# Shaping an antibody interface against a PTS EIIA domain

The target is a PTS EIIA type-2 domain-containing protein: MCKKAALLQMYTKIGDGRMRELLQKKYIYLDVDLHTREEVFHFISKESFKLGLAENQVAVGRSLAEREEQSSTGVLDGIAIPHAISADIKVPAILFIRAKEGVTDWQTIDNSQVKQVITMLVPKDGEQEHLETLADLSGELVDEEQRKKLAACLSVDEVYDFLNQNDNSR

The starting binder is an antibody Fv: VH: EVQLVESGAEVKKPGSSVKVSCKASGYFFFFAHIHWVRQAPGQGLEWMGGIFSFFVADYYAQKFQGRVTITADESTSTAYMELSSLRSEDTAVYYCARDTRTHTRVIDVWGQGTTVTVSS VL: QSALTQPASVSGSLGQSVTISCTGTSSDIGVYEELSWYQQHPGKAPNLMIYEINRPSGVSNRFSGSKSGNTASLTISGLQAEDEADYYCSSYESPADSVFGGGTKLTVL

Structure prediction before any mutation:
């Protein structure tokens, strides 16, 4: 059985297994002109293909929609955490998207308007290890102070540092 | 503010199954694991498995592989544990418990426990 | 597979301090790095007392956690009658397994 400390330092099959291997600065999109959940899903699908993270744009979009049909991925304080799991996703990745004026049709638990979208792209191979890492990240956002810190990040560098190391930013 | 409320006590025959529910309120069901822990009379705590419903990621202790199924219904904020092929040694109190994953994996809220009695 | 080993019982007098140990078996330090301590009174669900070496809000400062080598310790100072309970340590073993120690019955004399 692997130790939990080693789990937090595990990397994807492509890199060193730390959180910074899942998130790159080019995966961070600030002040994007997106207004609906469908526009956000289309944007994610297109960018995941453009970045070489997925080999099938339609498969990504379908996986996002299928997960959303089970229940909304909108959570708290304007944050949504949509995710796609597909054999067509070749690189595990986190995409961060901040909508300039907010998304109008993404239900959240606290009825906040979604503005920050943390997208998780998950390959089928090694799915469980990737989900364990993403669960740990999602759990950090239960803490209101962490959500406040994220909202205060105004640059790509600040978002990258916050999401990549969590304890170091701000 | 955070509560986990379990279903009522059950009396079962050997060879049957039991399904215990755990309804969460006052917290964000999506962000936490729900764990299942049992305690036989006069015995210690025994972890059975858990689920992180947001990702549909379920985990089981090796001892229970093949006999326990853990599921969740996000629309009702309810987790379920089903234990099959019951034996008398499965007589125990069954707890659901929350793990927030805020910095470390730690269980901070427990349900009241569900007594399952397996007798002929 | 690792086990967390606790003494079966510990006793102390009112006002004294006691320490309850929790020792991992074969793994080096990692088995108990995310180790937590739970108090359980008879007929009640367990209650979180310590996670790692931190004390949750609302838990008396008489409770403290520490670790050294392959052993974590729960120390209860200024023993009071209500401290009489069963105490469990718990840790995670990757990929997702949780494990509890066998439990320690604390008797306050």
């Amino acid at each position: 059985m692997c130790k939990k400390a080693a789990l937090l330092q595990m990397y994807t099959k492509i890199g060193d297994g730390r959180m910074r291997e899942l998130l790159q600065k080019k995966y961070i999109y600030l002040d994007v002109d997106l207004h609906t959940r469908e526009e956000v899903f289309h944007f994610i699908s297109k960018e995941s293909f453009k970045l070489g993270l997925a080999e099938n744009q339609v498969a990504v979009g379908r996986s996002l929609a299928e997960r959303e049909e089970q229940s909304s991925t909108g959570v708290l304080d304007g944050i949504a955490i949509p995710h796609a799991i597909s054999a067509d996703i070749k690189v595990p990745a986190i995409l961060f998207i901040r909508a300039k004026e907010g998304v109008t049709d993404w239900q959240t638990i606290d009825n906040s308007q979604v503005k920050q979208v943390i997208t998780m792209l998950v390959p089928k191979d090694g799915e469980q290890e990737h989900l364990e890492t993403l669960a740990d990240l999602s759990g950090e956002l239960v803490d209101e102070e962490q959500r406040k810190k994220l909202a205060a990040c105004l640059s790509v560098d600040e978002v990258y540092d916050f999401l990549n190391q969590n304890d170091n930013s701000r | 503010e955070v509560q986990l409320v379990e279903s009522g006590a059950e009396v079962k025959k050997p060879g049957s199954s039991v399904k215990v529910s755990c309804k969460a309120s006052g917290y964000f069901f999506f962000f936490a694991h729900i764990h299942w822990v049992r305690q036989a009379p006069g015995q210690g705590l025994e972890w059975m498995g858990g689920i992180f419903s947001f990702f549909v990621a379920d985990y089981y202790a090796q001892k229970f592989q093949g006999r326990v199924t853990i599921t969740a219904d996000e629309s009702t904020s309810t987790a379920y544990m089903e234990l099959s092929s019951l034996r008398s040694e499965d007589t125990a109190v069954y707890y659901c418990a929350r793990d927030t994953r805020t910095h470390t994996r730690v269980i901070d809220v427990w349900g009241q426990g569900t007594t399952v009695t397996v007798s002929s | 597979q690792s086990a967390l080993t606790q003494p079966a019982s510990v006793s102390g007098s009112l006002g004294q301090s006691v320490t309850i140990s929790c020792t991992g078996t074969s793994s080096d330090i990692g088995v108990y790095e995310e180790l937590s301590w739970y108090q359980q009174h008879p007929g009640k669900a367990p209650n979180l007392m310590i996670y790692e070496i931190n004390r949750p809000s609302g838990v008396s400062n008489r409770f403290s956690g520490s670790k050294s080598g392959n052993t974590a310790s729960l120390t209860i100072s200024g023993l009071q009658a209500e401290d009489e309970a069963d105490y469990y340590c718990s840790s995670y073993e990757s990929p997702a397994d949780s494990v509890f120690g066998g439990g320690t019955k604390l008797t306050v004399l």

Binder residues are labelled HC (heavy chain) or LC (light chain), and numbering runs sequentially along each chain. All structures and binding outcomes here come from computation, not measurement.

The site combines a helical stretch of the target, from Gln128 to Val142, with strand residues His83 and Met120 and nearby loops. The starting antibody meets it mainly with phenylalanines from CDR-H1 and CDR-H2, while HC Arg105 forms a salt bridge to target Glu132. Each mutant is built on and compared with the parent, the best design so far.

## The heavy-chain loops and CDR-L1

HC H103N replaces a CDR-H3 histidine that has no stable contact with the target. The predicted effect is negative, and the histidine stays. The mutant cannot be placed reliably on the target, so contacts offer no explanation.

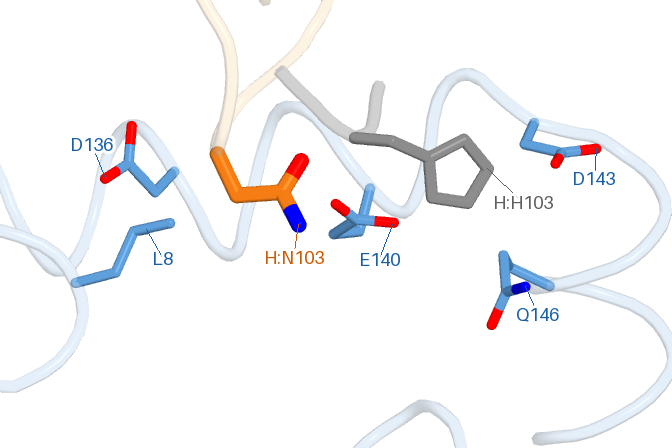
HC H103N overlaid on the parent's pose, with the old side chain gray, the new one orange and target residues, including Asp136, Glu140 and Asp143, blue. In every panel, a dashed line is a polar contact in that particular model; the text follows the consensus of the predictions, so the two can differ.

The next mutant pairs HC F31M with LC E34Y. HC Phe31 rests against target Ile81, Ser138 and Val142, while LC Glu34 grazes target Ala5. The pair is predicted to impair binding and is dropped. Its binding geometry is uncertain, and neither substitution can be blamed alone.

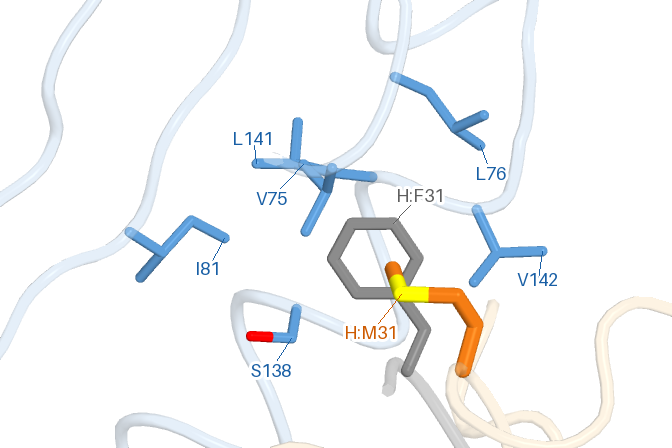
HC F31M near target Ile81, Ser138 and Val142.

HC F52L exchanges a CDR-H2 ring lying against target Ala135 for a smaller, branched side chain. This mutant is expected to be a much stronger binder and becomes the parent. The leucine meets target Leu131 and Glu132, and the antibody shifts position. Less bulk here may let the loop settle more comfortably against the helix.

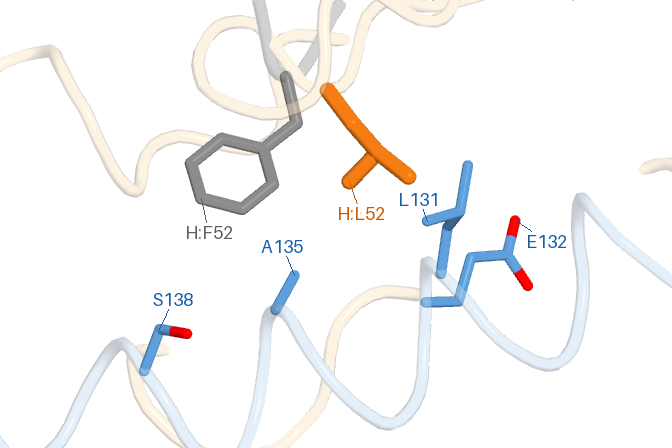
HC F52L beside target Leu131, Glu132 and Ala135.

HC R101Y replaces an arginine that touches target Gly139 and lies near the positive charge of target Arg170. The substitution is predicted to improve binding and is kept. Tyrosine covers target Gly139 and Val142, and HC Thr102 now reaches that glycine too. The likely benefits are relief of charge repulsion and a flat ring over the surface that glycine leaves exposed.

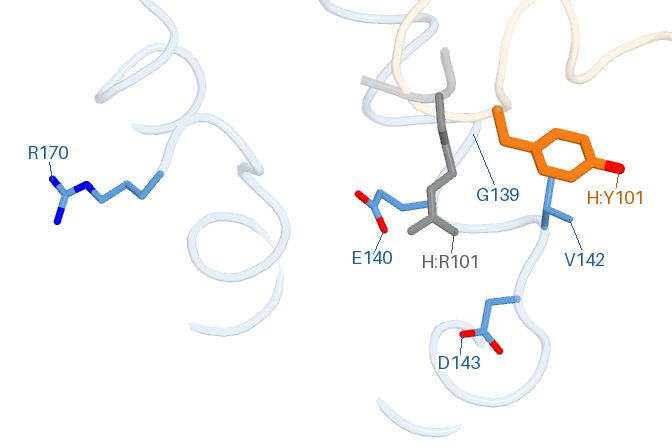
HC R101Y with target Gly139, Val142 and Arg170.

HC F31M returns, this time with LC E33K. In the parent, HC Phe31 contacts target Ser138 and Val142, and LC Glu33 brushes target Ile14. The predicted effect is positive, so both carry forward. Flexible methionine keeps the same partners as the antibody shifts again, while the lysine finds no lasting contact. The contacts do not reveal which substitution helps, and both the parent and the companion substitution differ from the earlier attempt.

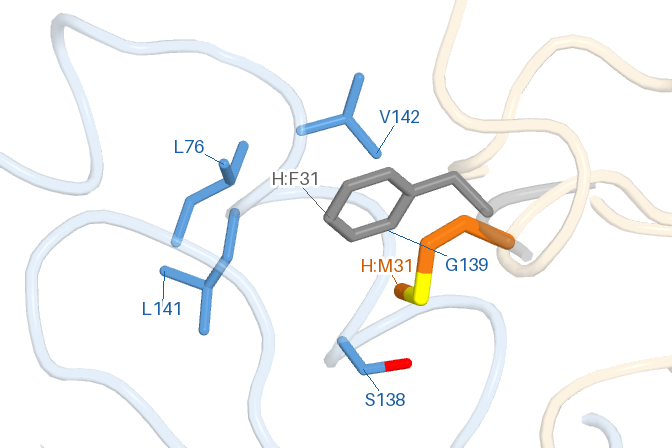
HC F31M facing target Ser138 and Val142.

## CDR-H2 and the light-chain edge

HC Y59L alters a tyrosine resting on target Gln128, and the accompanying LC V31Y alters a valine with no regular target partner. Together they are predicted to be very harmful, and the parent stands. Leucine still touches target Gln128, and the new tyrosine stays unengaged. LC Ser94 gains a hydrogen bond to target Glu129, but HC Leu52 loses target Glu132 and HC Thr102 loses target Gly139, suggesting a poorer fit along the helix.

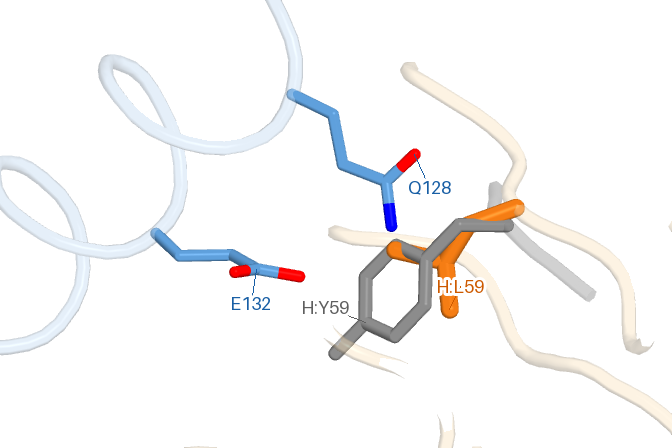
HC Y59L near target Gln128 and Glu132.

LC V31M changes that same unengaged valine alone. It is predicted to be harmless but no help, and is not adopted. Methionine also makes no steady contact, which probably explains the indifference.

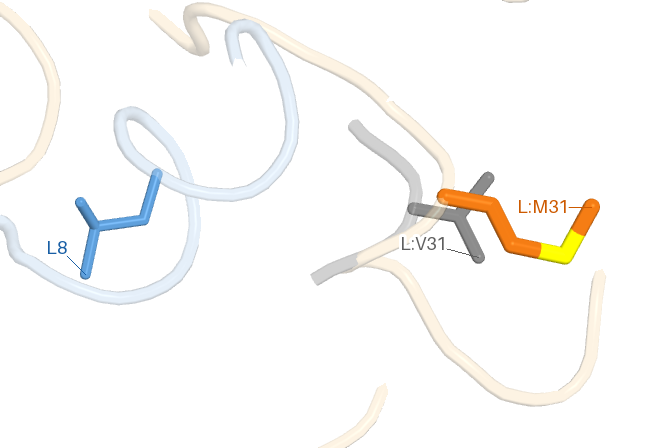
LC V31M with target Leu8.

HC F55L shrinks a side chain nestled among target His83, Met120, Leu131, Leu134 and Ala135. A much weaker binder is expected, so phenylalanine remains. Leucine no longer reaches target Met120 or Leu134, and HC Leu52 trades target Leu131 and Glu132 for Ala135. The smaller side chain seems to underfill this largely hydrophobic pocket.

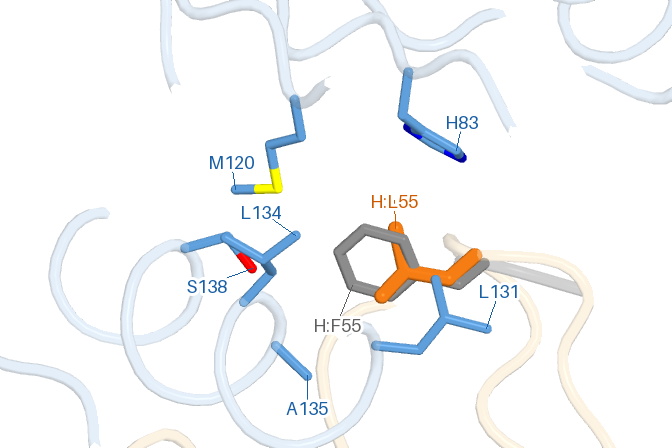
HC F55L among target His83, Met120, Leu131 and Leu134.

HC S53H comes paired with LC E34Y. HC Ser53 has no consistent target contact, while LC Glu34 now sits near target Asp136, another negative charge. The combination is predicted to be helpful and becomes the parent. Tyrosine lies against that aspartate and hydrogen-bonds to it. HC Phe28 also gains target Val75 and Ile109, and HC Leu52 gains target Ala135. Replacing repulsion with a hydrogen bond is a plausible reason, although the histidine, itself without a steady contact, could contribute by reshaping its loop.

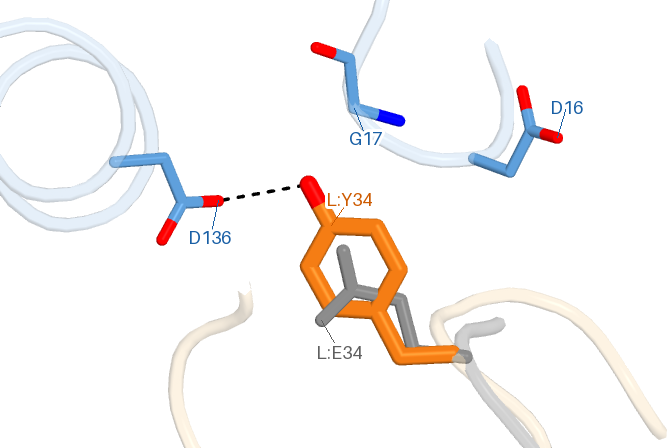
LC E34Y with target Asp16, Gly17 and Asp136.

## The pocket and its surroundings

HC F55Y adds a hydroxyl to the ring in the pocket, while HC Y101N removes the ring over target Gly139 and Val142. The predicted effect is strongly negative, and neither is kept. HC Tyr55 hydrogen-bonds to target Ser138 but loses Leu134, and HC Asn101 loses target Val142. New polar contacts apparently fail to repay the lost hydrophobic packing, though each substitution's share is unknown.

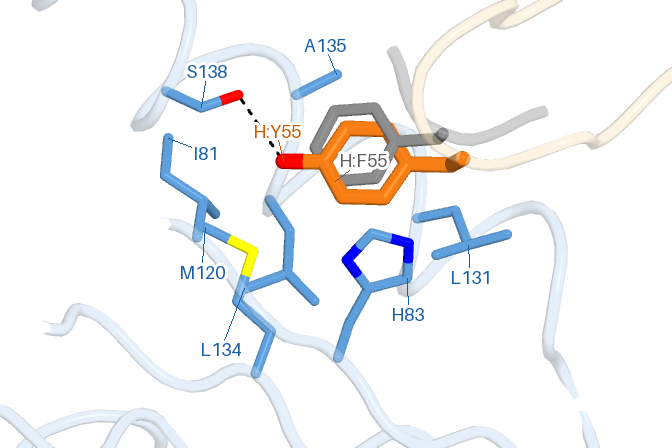
HC F55Y among target His83, Met120, Leu134 and Ser138.

Next, HC M31E joins HC F54S. The methionine touches target Ser138 and Val142. The phenylalanine lies against target Thr73, Val75, Ile81 and His83, with a backbone hydrogen bond to target Arg67. This pair is predicted to impair binding severely and is discarded. No dependable model of the complex emerges, but removing a large ring and putting a charge beside valine could both cost nonpolar contact.

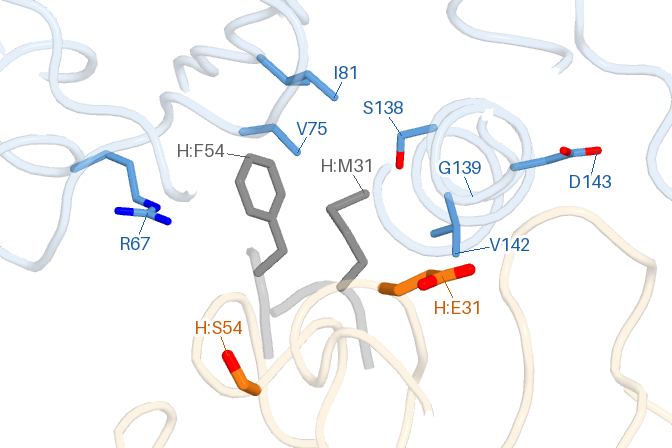
HC F54S and HC M31E overlaid on the parent's pose, near target Arg67, Val75, Ile81, Ser138 and Val142.

HC A57M enlarges an alanine that just reaches target Leu131. Alongside it, LC P95L replaces a CDR-L3 proline that presses against target Gln128 and hydrogen-bonds to it through the backbone. The mutant is expected to be a weaker binder and is set aside. Methionine contacts target Gln128 and Leu131, but leucine moves to target Glu129 without the backbone bond, and LC Ser94 loses its hydrogen bond to target Glu132. Proline's rigidity may hold this loop in position.

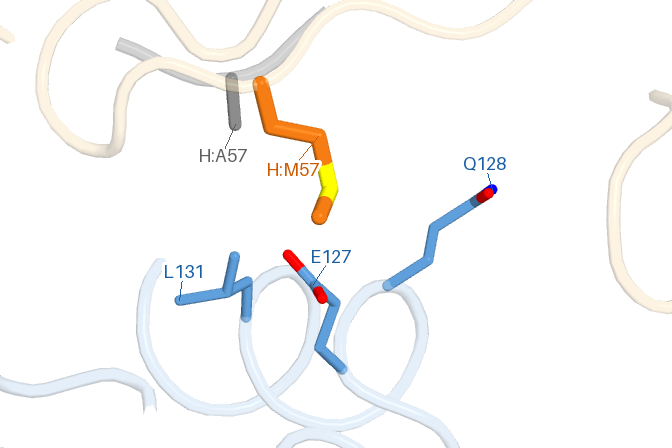
HC A57M beside target Glu127, Gln128 and Leu131.

HC V56L and HC H103L change, respectively, a valine against target Arg67 and Gln70 and a histidine skimming target Asp136. They are predicted to be harmful, leaving the parent unchanged. Both leucines keep the old partners, so local contacts explain little. The cost may be indirect, since HC Leu52 loses target Ala135 and LC Ser94 loses its bond to target Glu132.

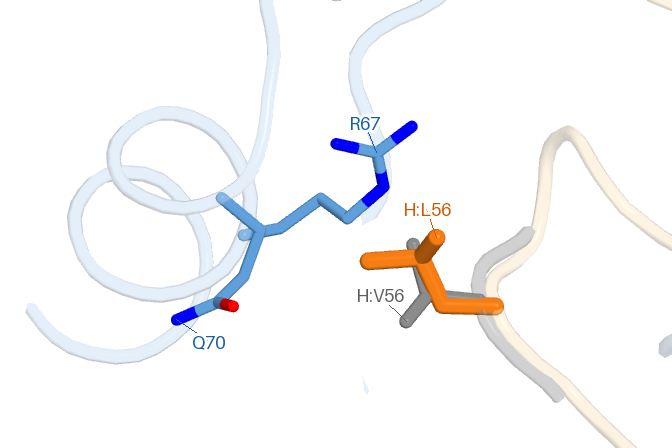
HC V56L beside target Arg67 and Gln70.

HC F55L is tried on the current parent, where phenylalanine fills the same pocket as before. Again the predicted effect is strongly negative, and the substitution is dropped. This time leucine misses target Met120 and Leu131. Both attempts lose target Met120, supporting the idea that the pocket needs the ring's reach.

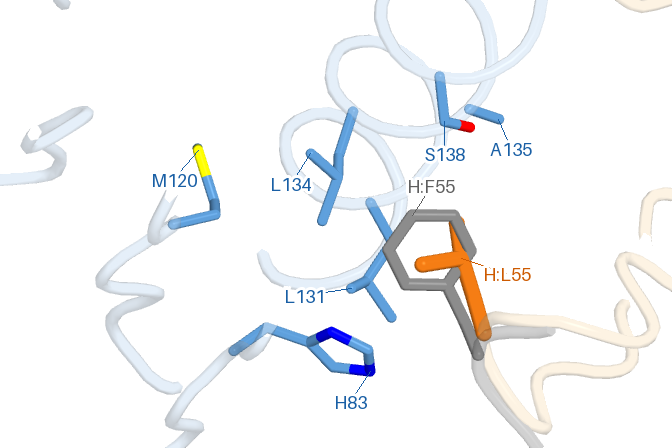
HC F55L with target His83, Met120, Leu131 and Ala135.

HC F55I puts a beta-branched side chain in place of that phenylalanine, which spans the target's strands and helix. The mutant is expected to bind far more weakly and is not retained. Isoleucine touches only target Leu131 and Leu134, and HC Leu52 loses its packing on the helix. Hydrophobicity without the matching size and shape appears insufficient.

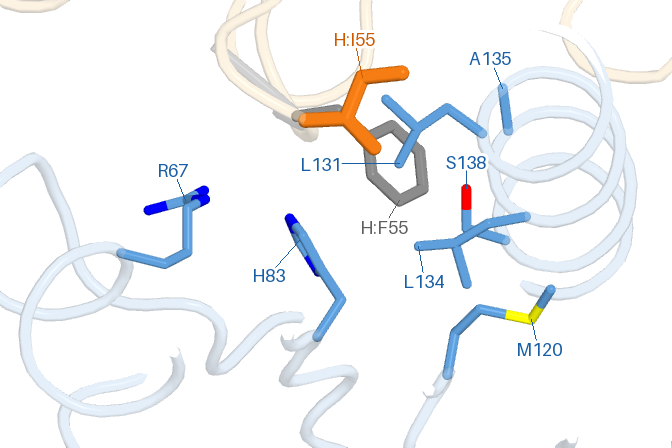
HC F55I with target His83, Met120, Leu131 and Leu134.

## The whole interface

The best design carries HC F31M, F52L, S53H and R101Y with LC E33K and E34Y: VH: EVQLVESGAEVKKPGSSVKVSCKASGYFFFMAHIHWVRQAPGQGLEWMGGILHFFVADYYAQKFQGRVTITADESTSTAYMELSSLRSEDTAVYYCARDTYTHTRVIDVWGQGTTVTVSS VL: QSALTQPASVSGSLGQSVTISCTGTSSDIGVYKYLSWYQQHPGKAPNLMIYEINRPSGVSNRFSGSKSGNTASLTISGLQAEDEADYYCSSYESPADSVFGGGTKLTVL

It is expected to be a much stronger binder than the starting antibody, and its interface is modelled with confidence.

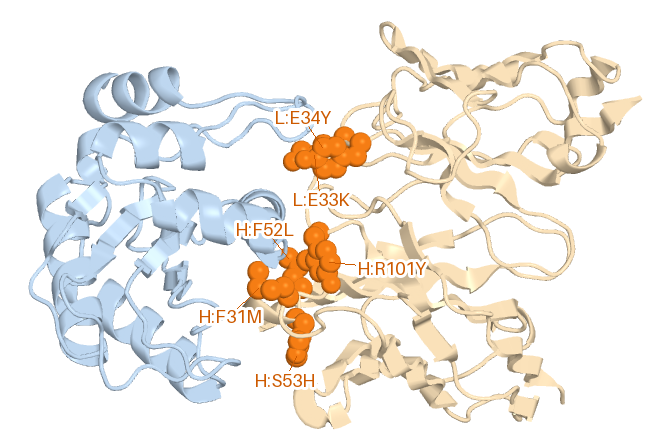
The final complex, with the target pale blue, the binder pale orange and side chains that differ from the start as orange spheres.

The predictions favor an aromatic core, with HC Phe55 in the pocket between target His83, Met120 and the helix, and HC Phe28, Phe30 and Phe54 against the target's loops. Along the helix, they favor a compact hydrophobic leucine at HC 52 and a tyrosine at HC 101, and they accommodate methionine at HC 31.

The target's polar residues call for complementary partners: HC Arg105 and LC Ser94 for Glu132, HC Thr104 and LC Tyr34 for Asp136, and the backbone of LC Pro95 for Gln128. The predictions argue against like charges near target Asp136 or Arg170, smaller aliphatic residues at HC 55 and, on the evidence of paired substitutions, polar replacements within the hydrophobic contacts.